# Designing a nanobody against coiled-coil-helix-coiled-coil-helix domain-containing protein 7

The target is coiled-coil-helix-coiled-coil-helix domain-containing protein 7.

Target sequence: MRCETHAANLIRLYVMFPSKKTTRMPMVTRRLRDPDINPCLSESDASTRCMDENNYDRESCSTYFLKYKNCRKFWNSIMIQRRQNGVKPSMPTAAERDEILGAMGKMPY

Starting nanobody, numbered sequentially along the chain: QVQLVESGGGLVQAGGSLRLSCAASGSGLVIYAAGWYRQAPGKQRELVAAIALGMSAIYADSVKGRFTLSRDNAKNTVYLQMNSLKPEDTAVYYCNVATDKSYWGQGTQVTVSS

Predicted starting complex, target first:
């Protein structure tokens, strides 16, 4: 029921398991690390790094959270259109996303 | 296989207007993103305007307020309305369209005389 892919959920996972040399990434997080499934890995990682570097002060990291939100909004719009047209996979793969972003010339998020 | 045809270029005097078209051939084709680029002689190709599905168009600073990017999904066609043209807008204009892949047109010449 609750498979949250929200950046806050990923941040909580990293907080609970700090980056000590013996800490391993949970199995659920490994599925979220698949770039063909999760289009916003870089934005999520940047949010996590900002929180780590700023004593978990959310206001200091608000631009990173906004970029993550806008990243999700952008790719969700394209996923919906692909689904409506029967295109598979509905979420574009990493390679397909690079082609789409290339046509934009600037990052749209 | 997608093919792009740009049209609407030509010679125009400063202050004038042109409307470029970029038509993608193919039925059931969905354009996820499209951009217009330009290249003047001896210069690097530069972004002029781009638009993605569900998003507002973005523009190069040099053309904001003068150029308008729009699309007609029924015709799989992207338009660049160019108003208040200046001699520095003289270039070959290229359409770039992303579907499942990125495709480039062959270019259309725009020449703005003073």
């Amino acid at each position: 029921m609750r498979c949250e892919t929200h950046a806050a959920n990923l941040i909580r996972l990293y907080v609970m398991f700090p980056s000590k040399k013996t800490t391993r990434m949970p199995m659920v997080t490994r599925r979220l690390r698949d770039p063909d499934i999760n289009p916003c890995l870089s934005e999520s990682d940047a949010s996590t790094r900002c929180m780590d570097e700023n004593n978990y002060d959310r206001e200091s990291c608000s631009t990173y959270f906004l970029k993550y939100k806008n990243c999700r909004k952008f790719w969700n719009s394209i996923m919906i259109q692909r689904r409506q047209n029967g295109v598979k996979p509905s979420m574009p793969t990493a390679a397909e996303r690079d082609e789409i972003l290339g046509a934009m010339g600037k990052m749209p998020y | 296989q997608v093919q792009l045809v740009e049209s609407g270029g030509g010679l125009v005097q400063a202050g004038g207007s042109l409307r470029l078209s970029c038509a993608a051939s193919g039925s059931g084709l969905v354009i996820y993103a499209a951009g217009w680029y330009r290249q003047a002689p001896g210069k690097q190709r530069e972004l002029v305007a781009a638009i993605a599905l569900g998003m507002s168009a973005i523009y190069a600073d040099s053309v904001k307020g003068r150029f308008t990017l729009s699309r007609d999904n029924a015709k799989n066609t992207v338009y660049l309305q160019m108003n208040s043209l200046k001699p520095e807008d003289t270039a070959v204009y290229y359409c770039n369209v992303a579907t499942d892949k990125s495709y480039w047109g062959q270019g259309t010449q725009v020449t703005v005389s003073s």

All structures and outcomes here are computed predictions, not measurements.

## 1. What does G28N/L53Y/D100H do to the starting design?

The trio is predicted to be helpful and becomes the parent, the best design so far, on which the next changes are made. The starting nanobody has no reliable placement on the target. Now its Tyr53 in CDR2 rests against the target's Ser77 and Gln81, and its His100 in CDR3 meets the target's Glu96, while Asn28 in CDR1 finds no lasting partner. Removing an acid near Glu96 may help, but no change can be credited alone.

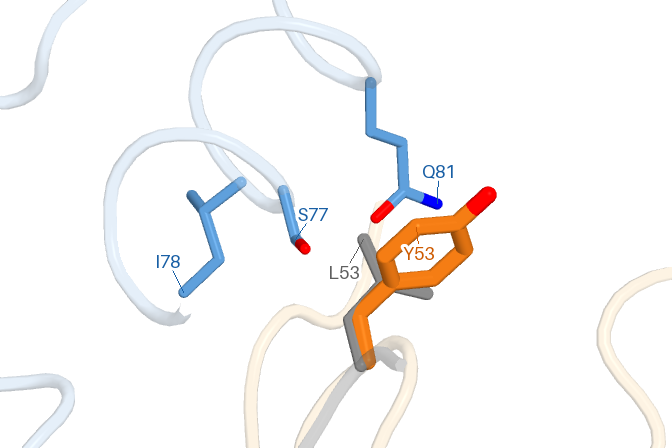
L53Y beside target Ser77, Ile78 and Gln81, with the old side chain gray, the new one orange and target residues blue. Only one of the repeated predictions is pictured each time, with dashes for its possible hydrogen bonds; the description keeps to bonds found in a majority of the models.

## 2. How does Y32D/A52M/I58E fare?

It is predicted to destabilize the complex severely, and the parent stays. In the parent, CDR1's Tyr32 lies against the target's Ile78, Gln81, Arg82 and Ile100. In CDR2, Ala52 meets target Phe74 and Met104, and Ile58 meets target Met104 and Lys106. The variant cannot be placed reliably, perhaps because it brings charge and bulk to a largely nonpolar surface.

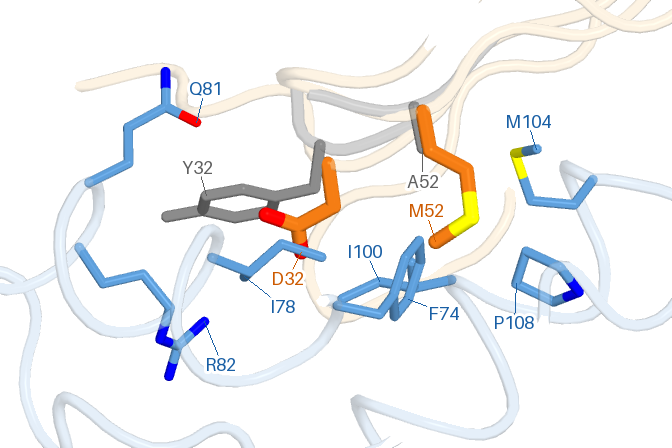
Y32D and A52M laid onto the parent's pose, near target Phe74, Ile78, Arg82, Ile100 and Met104.

## 3. What about I51D/I58Q/K101H?

This set is predicted to be harmful and is dropped. The parent's Ile51 only grazes target Met104, its Lys101 brushes target Glu99, and its Ile58 leans on target Met104 and Lys106. The variant has no dependable binding position. Making two CDR2 isoleucines polar is a plausible cause.

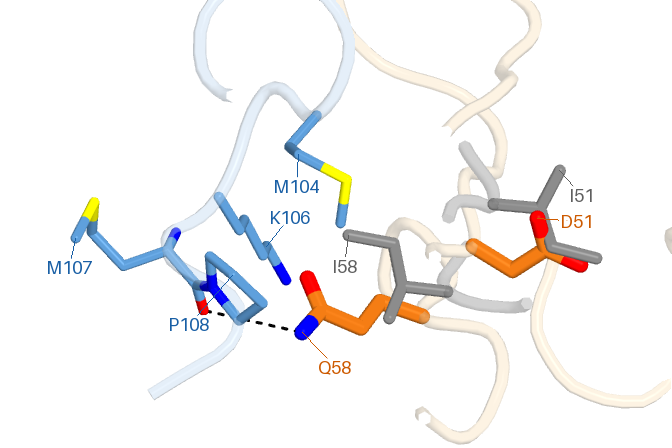
I58Q and I51D near target Met104, Lys106, Met107 and Pro108.

## 4. What happens with A33T?

The change is predicted to be very harmful and is discarded. Ala33 in CDR1 sits against the target's Ile100 and Met104, and with threonine the model no longer settles on an arrangement. This nonpolar spot probably has little room for a branched side chain bearing a hydroxyl.

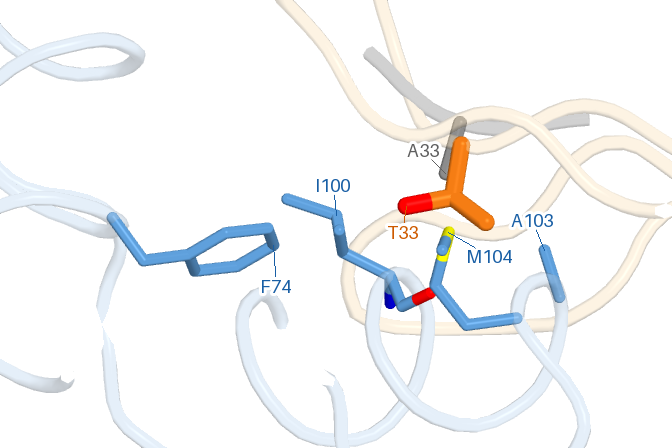
A33T laid onto the parent's pose, among target Phe74, Ile100, Ala103 and Met104.

## 5. Does H100T make a difference?

It is predicted to be harmless but no gain, so the parent stays. The binder's His100 rests on target Glu96, whereas Thr100 only skims Glu96 and Glu99. The binder's Ser102 also loses its hydrogen bond to target Glu99. These contacts appear to contribute little.

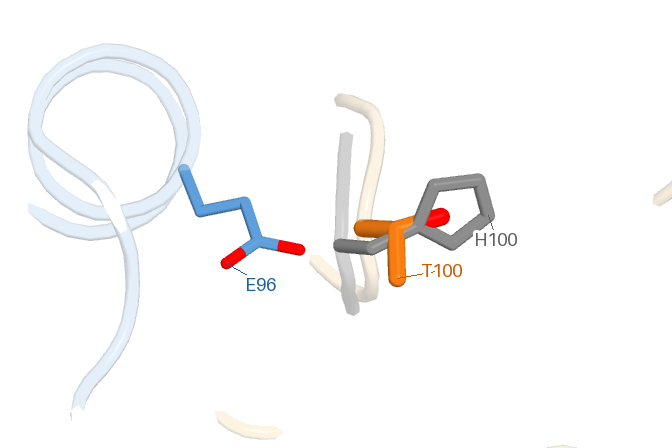
H100T beside target Glu96.

## 6. Where does A50R/I51L/Y53R lead?

These CDR2 changes are predicted to destabilize the complex and are not kept. The parent's Ala50 packs against target Met104, its Ile51 grazes that residue, and its Tyr53 covers target Ser77 and Gln81. The variant has no convincing placement. Two long, positive arginines may suit a surface already bearing lysines and arginines poorly.

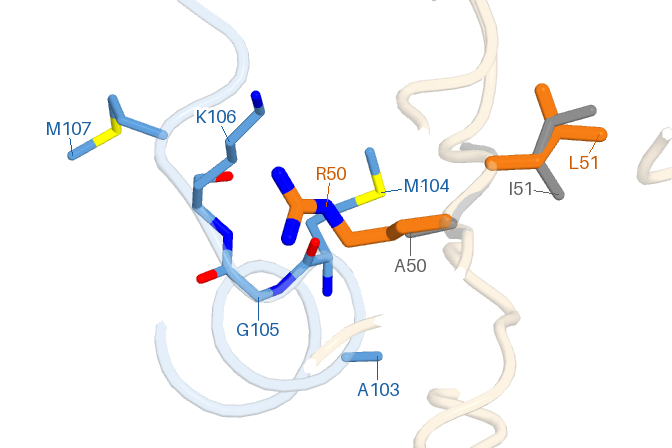
A50R and I51L laid onto the parent's pose, near target Ala103, Met104 and Lys106.

## 7. And I51L on its own?

Alone, it is also predicted to be harmful, so Ile51 stays. The binder again loses its defined position, which means the previous result need not be due to the arginines. Ile51's faint contact with target Met104 does not explain this. Its shape may instead support CDR2 from within.

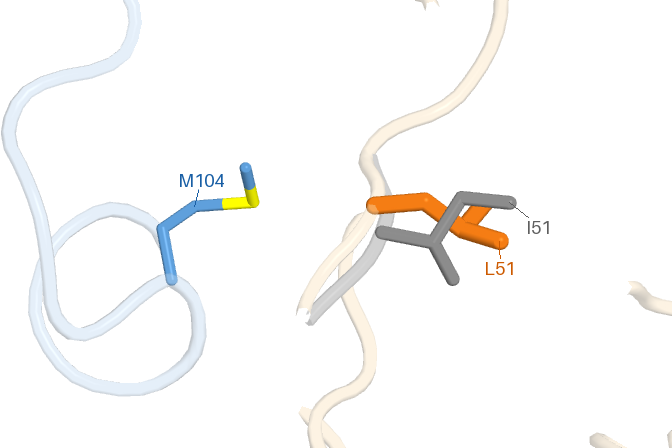
I51L near target Met104.

## 8. What comes of V30L/Y53S?

The pair is predicted to stabilize the complex greatly and becomes the new parent. Leu30 in CDR1 lies on the target's Gln81 and Asn85, as valine did. Where the binder's Tyr53 only packed, Ser53 hydrogen-bonds to target Gln81 and, through its backbone, to target Ser77.

The binder also gains hydrogen bonds from the Ile31 backbone to target Gln81 and from Tyr32 to target Arg82, while its His100 and Ser102 let go of target Glu96 and Glu99. A small polar residue may let the loops settle closer to the helix, though Leu30 could share the credit.

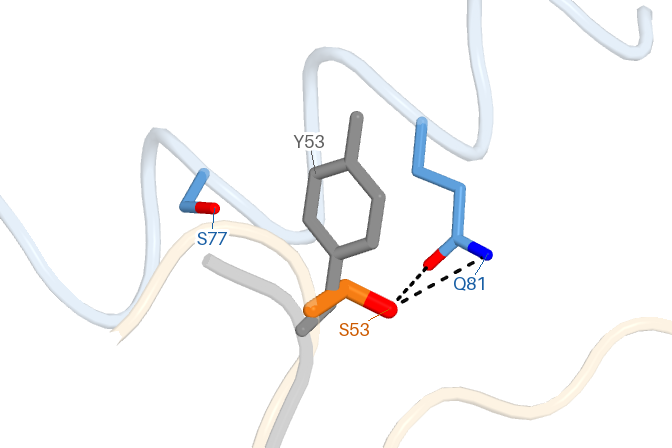
Y53S beside target Ser77 and Gln81.

## 9. How does G54Y affect the complex?

It is predicted to be harmful, and glycine stays. Gly54 in CDR2 hardly touches target Ser77. Tyr54 makes a backbone hydrogen bond to it, packs against target Gln81 and Gln84, and hydrogen-bonds to Gln84. However, the binder's Ser53 loses its own backbone bond to Ser77. The added contacts may come at the cost of a loop shape that glycine allows.

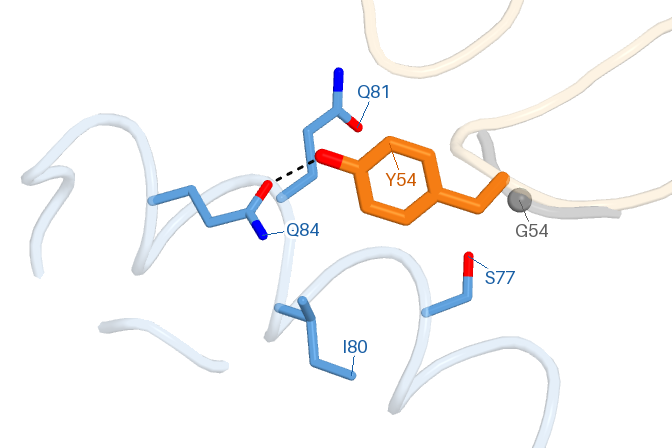
G54Y near target Ser77, Ile80, Gln81 and Gln84.

## 10. What is the effect of N96M?

The change is predicted to be helpful, and this variant takes over as parent. Asn96 in CDR3 packs against target Ala103, while Met96 only brushes target Ala103 and Gly105, so its own contacts do not explain the gain.

The binder shifts, bringing its Leu30 against target Arg82 and letting its Ser53 side chain and Gly54 backbone hydrogen-bond to target Ser77. Its Tyr37 gives up hydrogen bonds to the backbone of target Gly102, Ala103 and Gly105. The benefit may come from better seating on the helix.

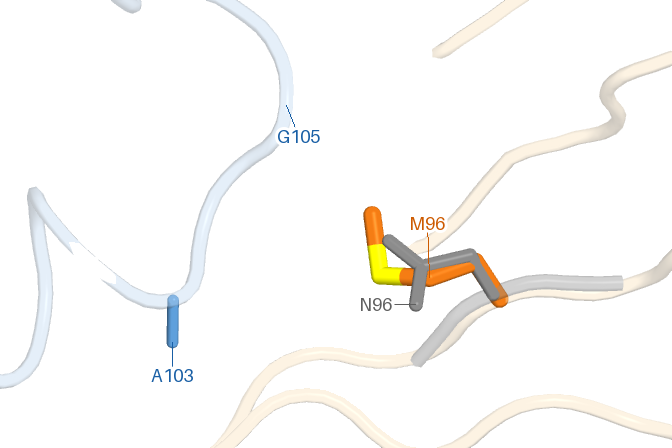
N96M near target Ala103 and Gly105, with the old binder laid onto the new pose.

## 11. What does I31W/G54L/S102H bring?

The combination is predicted to be very harmful and is set aside. In the parent, the backbones of Ile31 and Gly54 hydrogen-bond to target Gln81 and Ser77 respectively, and CDR3's Ser102 bonds to the backbone of target Ala103. With all three enlarged, no reliable complex emerges. Such bonds need a close approach, which bulk may prevent.

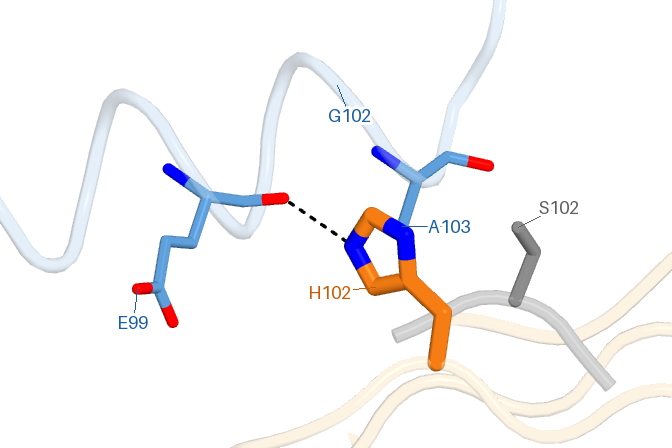
S102H near target Glu99, Gly102 and Ala103.

## 12. How does Y32D/S53L compare with the parent?

It is predicted to be harmless, without improving on the parent, which stays. The binder's Asp32 replaces tyrosine's hydrogen bond to target Arg82 with a salt bridge, and keeps target Ile100 but not Ile78. Its Leu53 trades serine's side-chain hydrogen bonds for packing on target Gln81 and a backbone bond to target Ser77.

The binder moves, regaining Tyr37 bonds to the target backbone while its Met55 leaves target Asn70 and Lys73. Gains and losses may cancel. Since Asp32 is tolerated here, it may not have caused the loss in round 2.

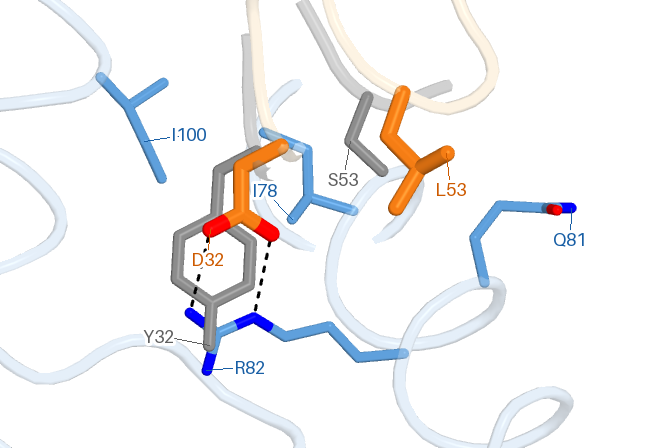
Y32D and S53L near target Ile78, Gln81, Arg82 and Ile100, with the old binder laid onto the new pose.

## 13. What follows from S53P?

Proline is predicted to destabilize the complex strongly, so serine stays. The binder's Pro53 packs against target Ile78 and Gln81 and makes a backbone bond to target Ser77, but has no hydroxyl. The binder shifts, losing its Ile31 bond to target Gln81 and its Tyr32 contact with target Ile78. Because leucine was tolerated alongside Asp32, proline's rigidity may matter as well as the missing hydroxyl.

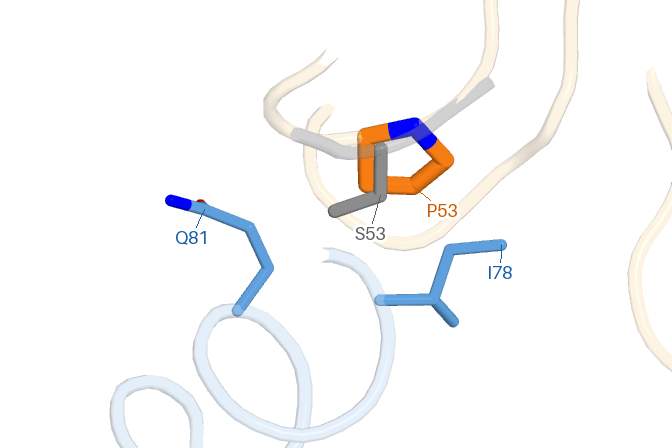
S53P near target Ile78 and Gln81, with the old binder laid onto the new pose.

## 14. How does I31T/S53E/M55T turn out?

The three are predicted to be very harmful together and are dropped. The parent's Ile31 backbone bonds to target Gln81, its Ser53 bonds to target Ser77 and Gln81, and its Met55 in CDR2 lies across target Asn70, Lys73 and Phe74. The variant's position becomes uncertain. Glutamate may crowd serine's site, and threonine may lack methionine's reach.

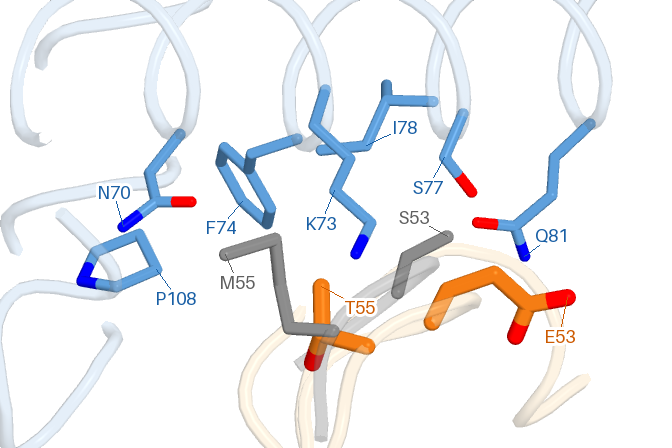
S53E and M55T laid onto the parent's pose, near target Asn70, Lys73, Phe74, Ser77 and Gln81.

## 15. What does S53G/M55R do?

The pair is predicted to destabilize the complex sharply, leaving the parent in place. The binder's Gly53 has only a backbone bond to target Ser77, in place of serine's bonds to Ser77 and Gln81. Its Arg55 still packs on target Lys73 and Phe74, but loses Asn70 and puts a positive charge beside the lysine. The binder also shifts, losing its Gly54 bond to Ser77. Repulsion and lost hydrogen bonds could both contribute.

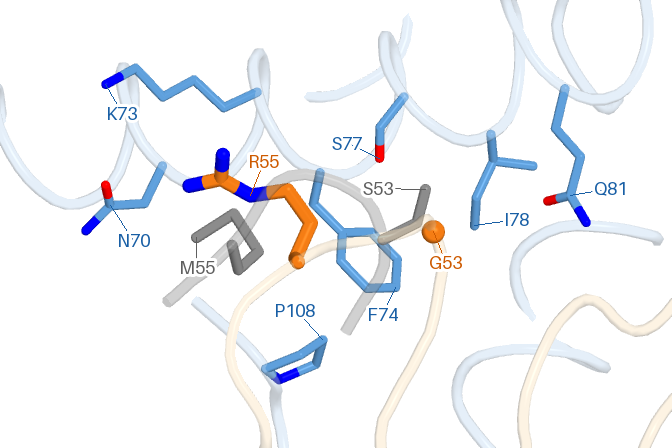
M55R and S53G near target Asn70, Lys73, Phe74, Ser77 and Gln81.

## 16. What about Y32R/A52I?

These changes are predicted to be very harmful and are not carried forward. The parent's Tyr32 packs on target Ile78, Arg82 and Ile100 and hydrogen-bonds to Arg82, while its Ala52 sits against target Phe74. No trustworthy placement remains. The new arginine may repel Arg82, and isoleucine, like methionine earlier, may be too large at position 52.

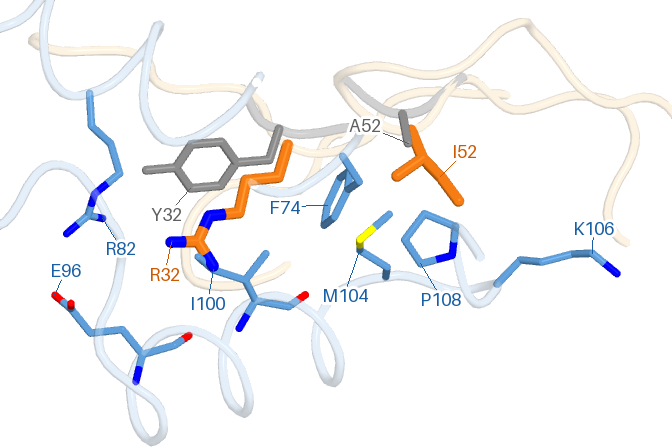
Y32R and A52I laid onto the parent's pose, near target Phe74, Arg82, Ile100 and Met104.

## 17. What results from L30V/M55G/I58E?

The set is predicted to destabilize the complex greatly, and the parent stays. The binder's Val30 keeps target Gln81 and Asn85 but no longer reaches Arg82. Its Gly55 loses methionine's contacts with target Asn70, Lys73 and Phe74. Its Glu58 packs on target Lys106, as isoleucine did, and adds a salt bridge, which apparently cannot offset the lost packing.

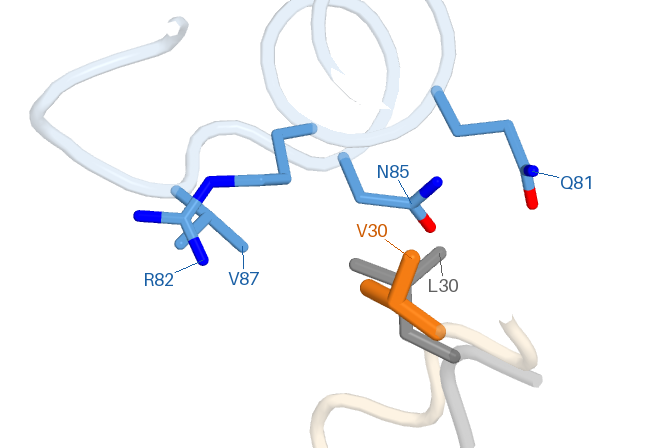
L30V near target Gln81, Arg82, Asn85 and Val87.

## 18. How does Y32I fare?

Isoleucine is predicted to be very harmful here, so tyrosine stays. The binder's Ile32 still packs on target Ile78, Arg82 and Ile100, but cannot hydrogen-bond to Arg82. The binder shifts, and its Ser53 and Gly54 lose hydrogen bonds to target Ser77. Together with round 12, this suggests that Arg82 needs a polar partner.

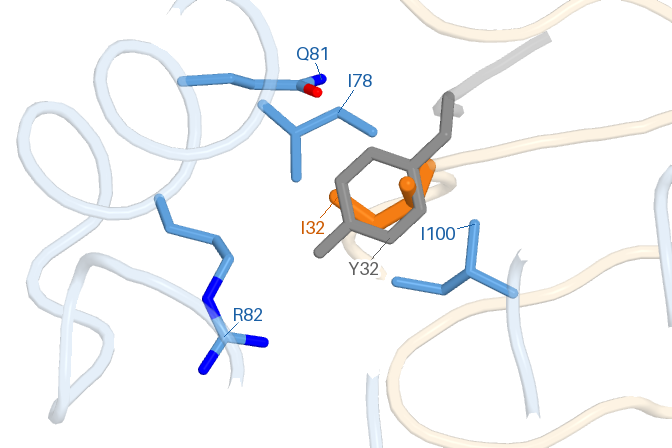
Y32I among target Ile78, Gln81, Arg82 and Ile100.

## 19. What happens with L30F/S102E?

The pair is predicted to be severely harmful and is dropped. The parent's Leu30 lies against target Gln81, Arg82 and Asn85, and its Ser102 bonds to the backbone of target Ala103. The variant cannot be positioned with confidence. Phenylalanine may be too bulky, or glutamate a poor substitute for serine near the target's acidic Glu99.

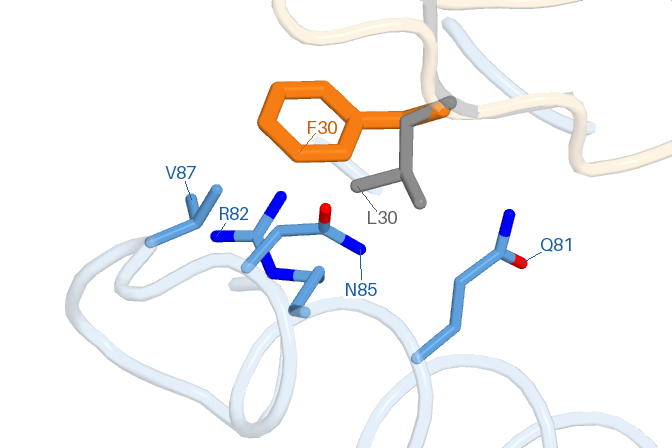
L30F near target Gln81, Arg82, Asn85 and Val87.

## Which design comes out best?

The best is the parent from round 10, which differs from the start by G28N/V30L/L53S/N96M/D100H. It is predicted to form a far more stable complex, with a confidently modelled interface.

Final sequence: QVQLVESGGGLVQAGGSLRLSCAASGSNLLIYAAGWYRQAPGKQRELVAAIASGMSAIYADSVKGRFTLSRDNAKNTVYLQMNSLKPEDTAVYYCMVATHKSYWGQGTQVTVSS

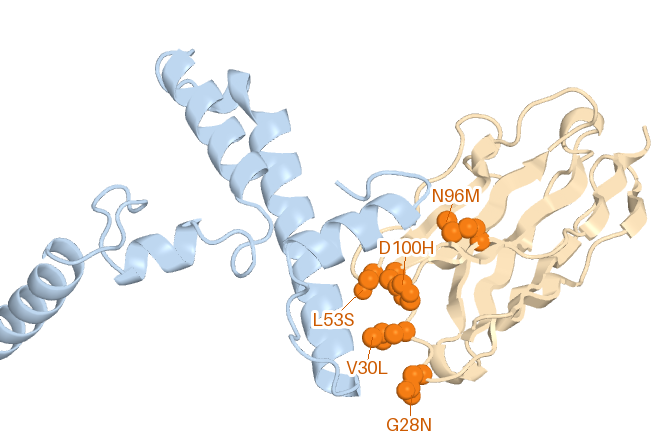
The whole final complex, with the target pale blue, the binder pale orange and side chains that differ from the start as orange spheres.

## What does this target want from a binder?

The predictions favor hydrogen bonds to the target's Ser77, Gln81 and Arg82, surrounded by close packing. On the binder, that means a small polar Ser53, a flexible Gly54, the Ile31 backbone near Gln81, and Leu30 lying along the helix. Position 32 does best with a side chain that both packs and bonds to Arg82, as tyrosine does.

Against the target's Phe74 and Met104, the models favor small binder residues, Ala52 and Ala33, with the longer Met55 reaching across target Asn70, Lys73 and Phe74. The binder's Leu47 and Ile58 flank target Lys106, and its Ala98 and Ser102 hold target Ala103. Binder Ile51 and Met96 are favored despite little direct contact.

The predictions argue against enlarging binder positions 33 and 54, proline at 53, and a purely nonpolar residue at 32. Less certainly, since these changes came in groups, they disfavor bulk at 52 and 102, shortening Met55, and positive charge facing target Lys73 or Arg82.